# Side-chain replacements in a minibinder against a Ktedonobacteria endonuclease-like protein

Target, a restriction endonuclease type II-like domain-containing protein from Ktedonobacteria (possibly one domain of it): MSTAPFTPPTSYIEDRFFSFWQKHDIPYQLIRQYQIGPYYADFAHPESHVVIEIDGKAYHSTPEQVARDQRRQDQLEQWGWTVIRFIGSQVYRDPVRTIYRARNTIERQLYI

Starting minibinder, 81 residues: MKKLIEKLKKILKKVFPSEEELEKEFLKEGKEYAKEKGKGKVFLVKHEDDYYLVLVLKKEIVTFKINTKTKEVKLLNRLKR

The binder lays four β-strands against the target. Binder F43, V45, V54 and V56 gather around W79 on a target helix, while binder H47 and Y52 cover the target's G37–P38 loop. Binder L76 and N77 meet target strand residues Q35 and Y34, binder I61 touches target H49, and binder L79 rests on target P46 and W81. All structures and outcomes here are computed, and none comes from an experiment.

## The target's Y34–P38 segment and W79 helix

L76->F, on binder strand 4, is predicted to be strongly deleterious relative to the starting design. Leucine lies against target Q35, whereas the candidate has no reliable placement on the target. A rigid aromatic ring may fit poorly here.

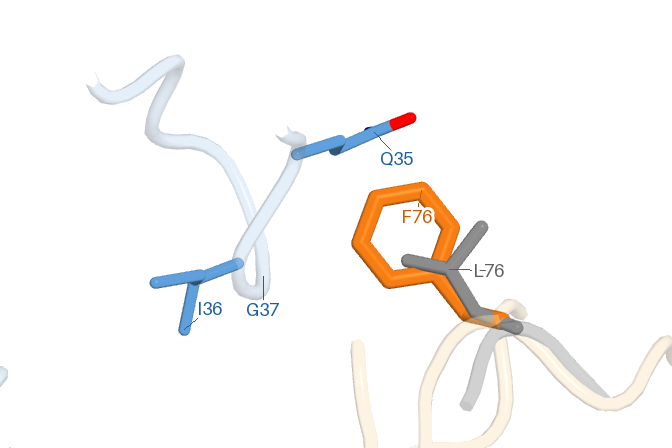
L76->F overlaid on the earlier pose near target Q35, I36 and G37, with the old side chain gray, the new one orange and target residues blue. The close-ups each come from a single predicted structure, whose polar contacts are dashed; the text counts only contacts that most of the models share.

V54->M + L76->S is expected to give a much weaker binder. The original residues touch target W79 and Q35, respectively, and no dependable complex emerges after the change. Methionine may crowd the tryptophan, or serine may be too short to cover Q35.

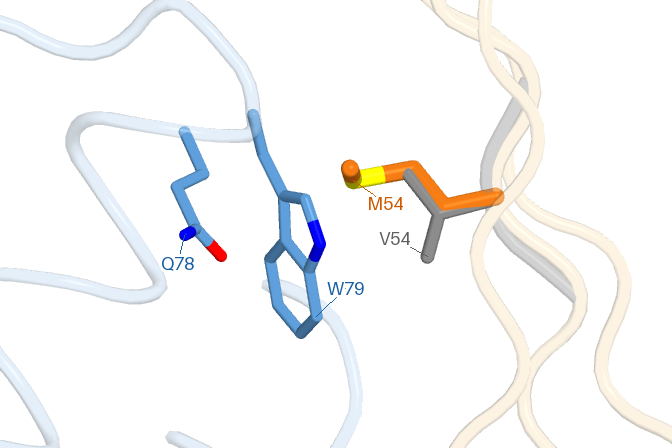
V54->M overlaid on the earlier pose, with target Q78 and W79.

F43->W + Y52->F is predicted to be beneficial, and the pair becomes part of the running best. On strand 1, W43 keeps the contacts with target Q78 and W79, and on strand 2, F52 keeps those with target G37 and P38. Unchanged partners leave the gain unexplained. The larger indole may bury more of the helix, or losing a hydroxyl may suit the nonpolar loop, but neither replacement is tested alone.

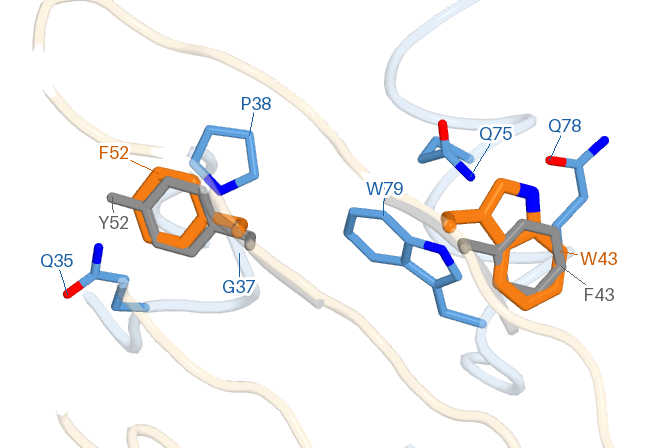
F43->W + Y52->F, with target G37, P38, Q78 and W79.

With F52->S + N77->Q, a much weaker binder is expected, and its position is uncertain. Serine removes the ring covering target G37 and P38, while glutamine lengthens the side chain that hydrogen-bonds to target Y34. Either could be responsible.

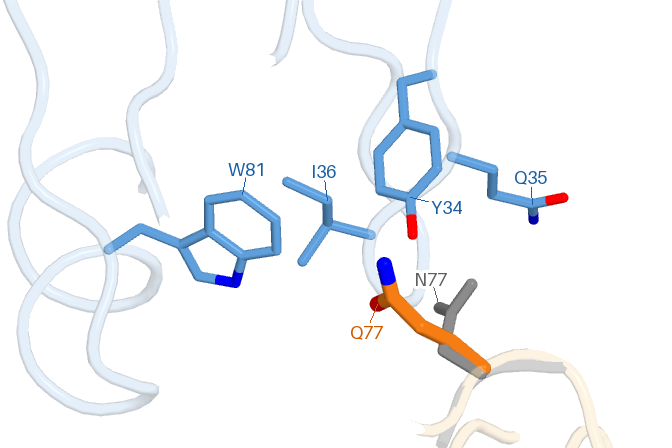
N77->Q overlaid on the earlier pose, with target Y34, Q35, I36 and W81.

L76->D is predicted to be strongly deleterious. The leucine contact with target Q35 gives way to an unresolved interface. A short, charged side chain may pay for shedding water here without finding a compensating partner.

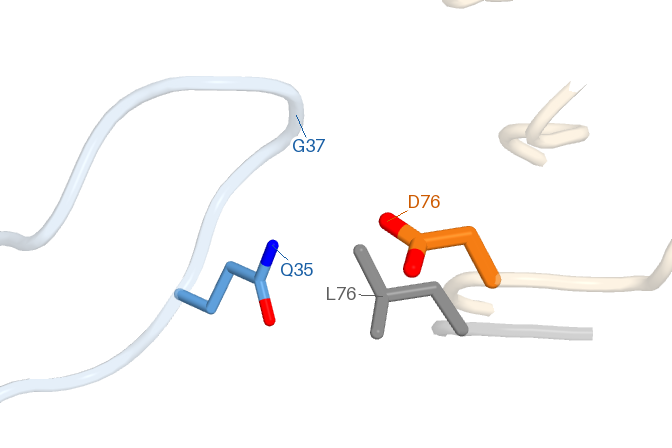
L76->D, with target Q35 and G37.

N77->D is expected to weaken binding greatly. Aspartate has nearly the shape of the asparagine that hydrogen-bonds to target Y34, yet no convincing complex results. This points to the negative charge, or the loss of a hydrogen-bond donor, more than to size.

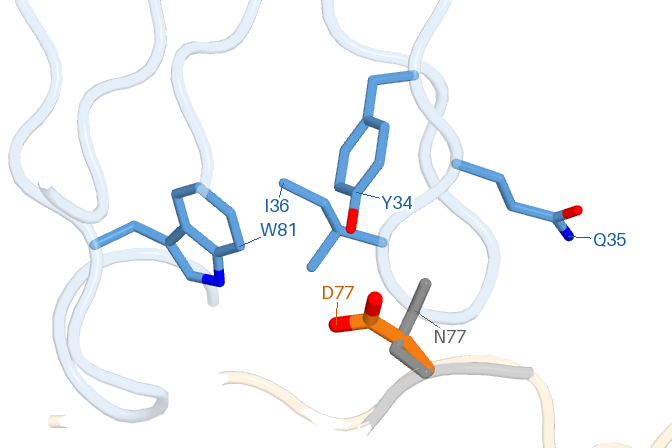
N77->D overlaid on the earlier pose, with target Y34, Q35, I36 and W81.

## The surfaces around target W79 and W81

For N77->R + L79->R, the prediction is strongly deleterious, with no settled binding mode. In the running best, binder N77 bonds to target Y34, and binder L79 nestles against target P46, H49 and W81. That ring-lined patch probably suits leucine better than a charged group, although either arginine could cause the loss.

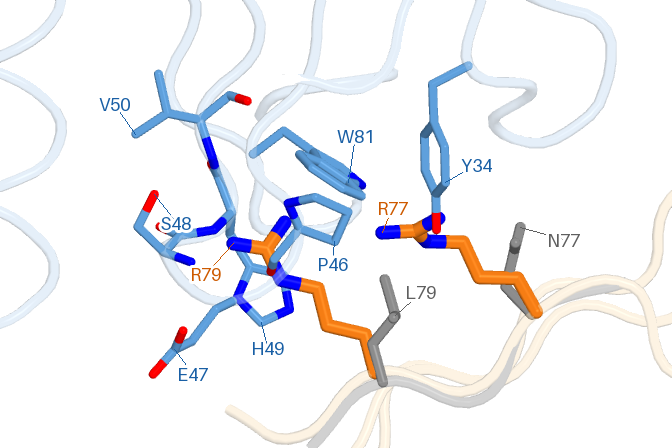
N77->R + L79->R overlaid on the earlier pose, with target Y34, P46, H49 and W81.

The candidate V45->H + T63->Y is expected to be a much weaker binder and cannot be placed reliably. Binder V45 sits against target P38 and W79, while T63, on binder strand 3, only grazes target G37. Both replacements put rings where there may be room only for small side chains.

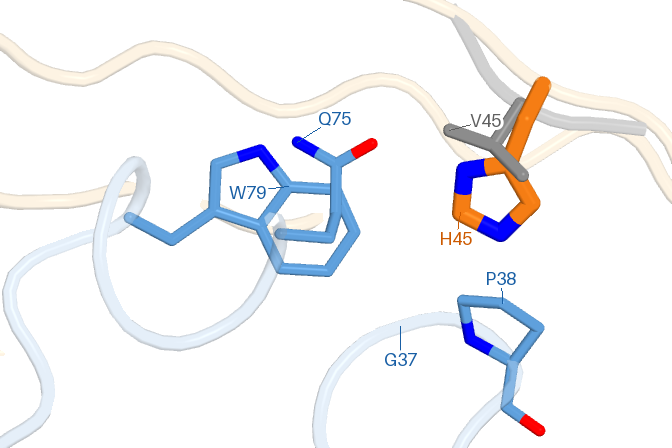
V45->H overlaid on the earlier pose, with target G37, P38, Q75 and W79.

V54->L is predicted to be deleterious, though less severely. Leucine on strand 2 still contacts target W79, as valine does, so the contacts do not explain the decline. Valine's compact, β-branched shape may better suit both the strand and the space beside the indole.

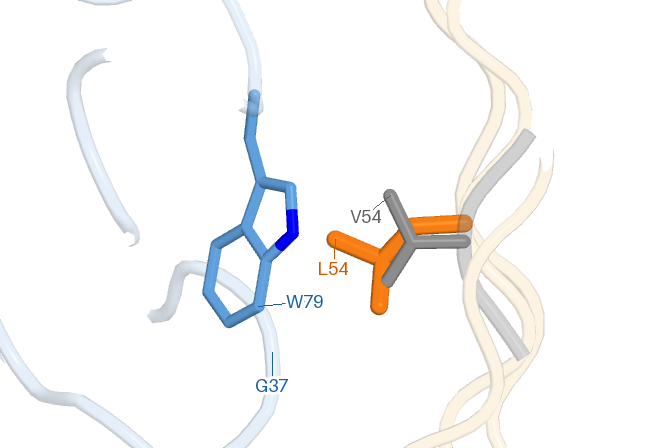
V54->L, with target G37 and W79.

W43->V + V56->M yields what is expected to be a much weaker binder. Where binder W43 covers target Q78 and W79, V43 makes no lasting contact. Binder M56 only brushes those residues, whereas V56 rests on W79. Elsewhere, binder I61 settles onto target W79 and binder L79 loses target P46, suggesting that the sheet shifts.

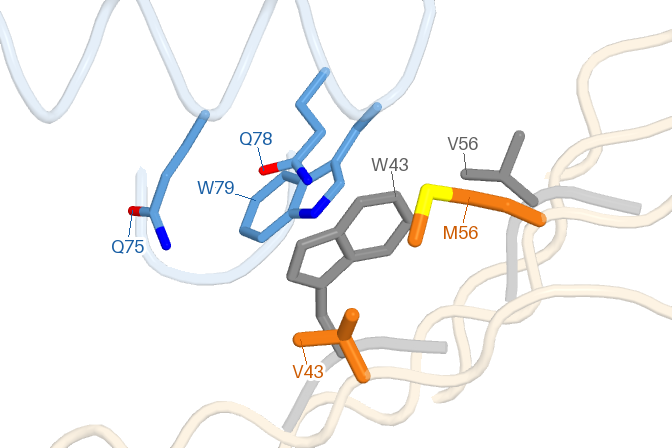
W43->V + V56->M, with target Q75, Q78 and W79.

I61->V + L76->F is predicted to be strongly deleterious, leaving no well-defined complex. Valine shortens a strand 3 residue that only skims target H49, W79 and G80. Phenylalanine beside target Q35 is already unfavorable alone in the starting design, so the valine's effect is unknown.

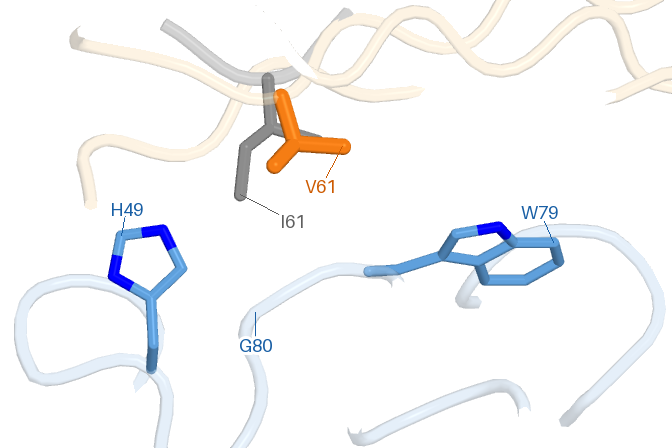
I61->V overlaid on the earlier pose, with target H49, W79 and G80.

V45->L is expected to make the binder much weaker. Valine contacts target P38 and W79, but the leucine candidate finds no dependable position. Since both side chains are hydrophobic, size or branching probably matters here.

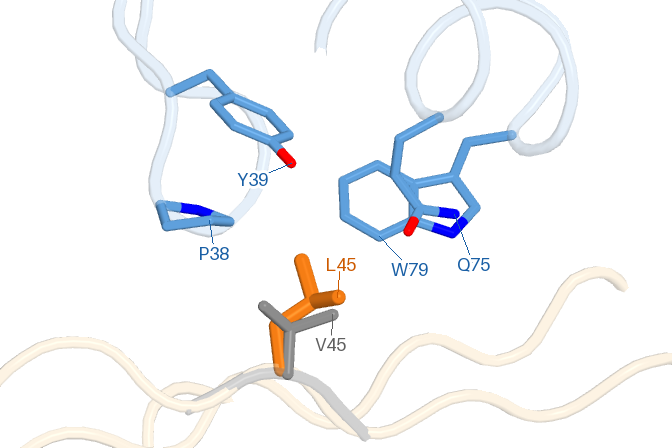
V45->L overlaid on the earlier pose, with target P38, Y39, Q75 and W79.

Combining V56->F + L76->H is predicted to be strongly deleterious. Aliphatic side chains facing target W79 and Q35 become rings, and the binding geometry becomes uncertain. Crowding at either site is plausible.

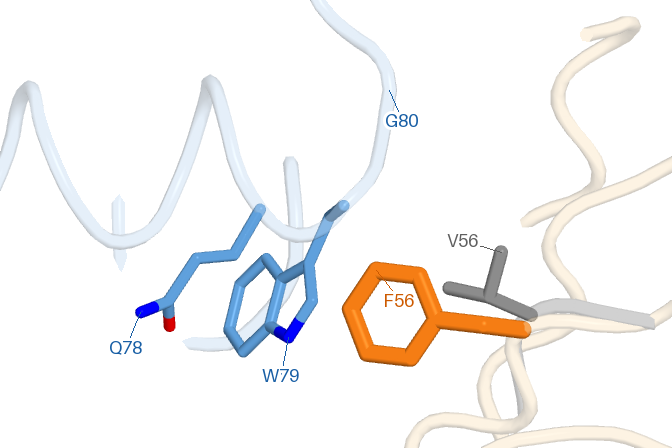
V56->F overlaid on the earlier pose, with target Q78, W79 and G80.

## The target's Y34–I36 strand and H49

F52->Y + N77->R is expected to produce a much weaker binder, with no trustworthy placement. Tyrosine restores the starting residue over target G37 and P38, which is compatible with a defined complex in the starting design. Suspicion therefore falls more on arginine, which replaces the amide bonded to target Y34, though it is not tested alone.

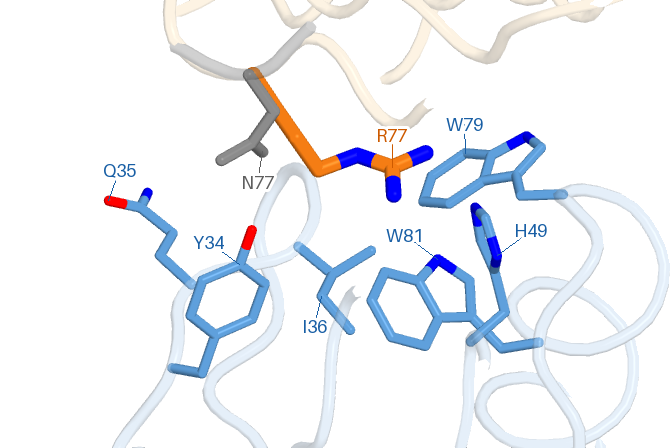
N77->R overlaid on the earlier pose, with target Y34, I36, H49 and W81.

I61->M + L76->Q is predicted to be beneficial, and both replacements join the running best. Where isoleucine makes only glancing contact, binder M61 lies against target H49, G80 and W81. Binder Q76 keeps the contact with target Q35 and adds a hydrogen bond to the backbone of target G37. Methionine's flexible reach and glutamine's neutral amide may both help, but their shares cannot be separated.

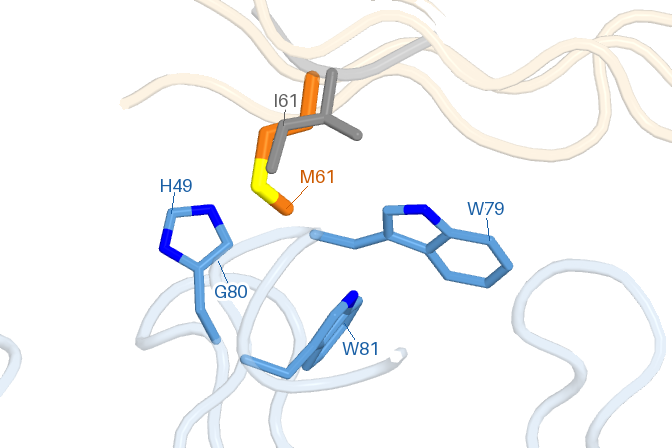
I61->M, with target H49, W79, G80 and W81.

With N77->H, the candidate is expected to be a stronger binder and becomes the running best. The hydrogen bond to target Y34 is exchanged for packing against target I36, and binder R81 gains contact with target H49. That hydrogen bond thus appears dispensable when a compact, largely neutral ring supplies packing instead.

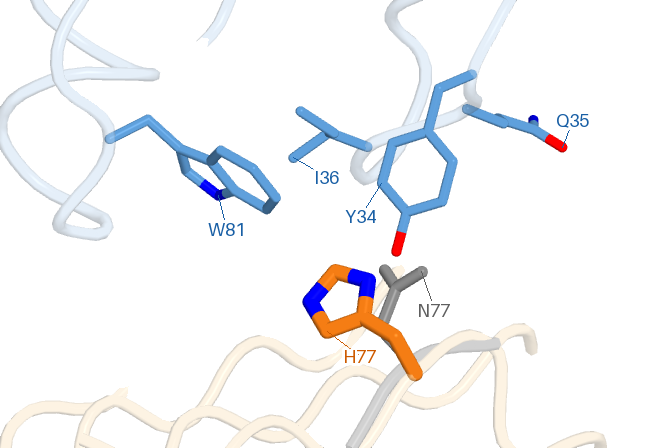
N77->H, with target Y34, Q35, I36 and W81.

## The interface as a whole

The best design overall carries F43->W + Y52->F + I61->M + L76->Q + N77->H. It is expected to be a much stronger binder than the starting design, and its interface is modelled with confidence.

Final sequence: MKKLIEKLKKILKKVFPSEEELEKEFLKEGKEYAKEKGKGKVWLVKHEDDYFLVLVLKKEMVTFKINTKTKEVKLQHRLKR

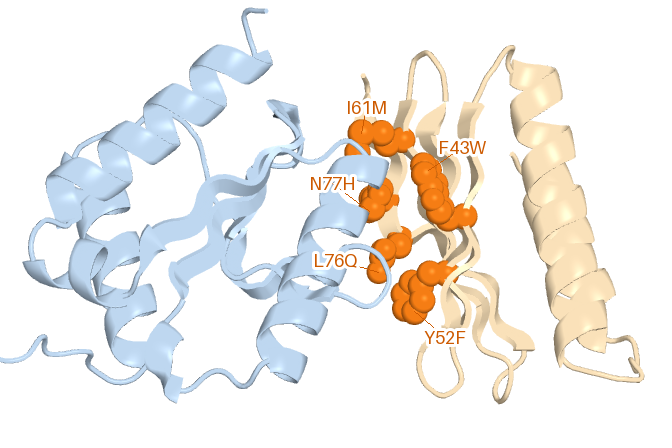
The final complex, with the target pale blue, the binder pale orange and side chains that differ from the start as orange spheres.

The predictions favor a closely fitted hydrophobic surface around target W79, with tryptophan at binder position 43 and compact valines at 45, 54 and 56. Over target P38, they favor a design with rings at binder positions 47 and 52, though H47 is never varied. At target H49 and W81, the preferred combination is a flexible methionine at binder position 61 and leucine at 79. Along the target strand, it is glutamine at binder position 76, reaching the target G37 backbone, and histidine at 77, against target I36. Of the retained replacements, only H77 is supported in isolation.

The clearest things to avoid, each predicted to weaken binding alone, are leucine at binder position 45 or 54, phenylalanine at 76, and aspartate at 76 or 77. Paired replacements argue more tentatively against small residues at 43 or 52, bulky ones at 56 or 63, and arginine at 77 or 79.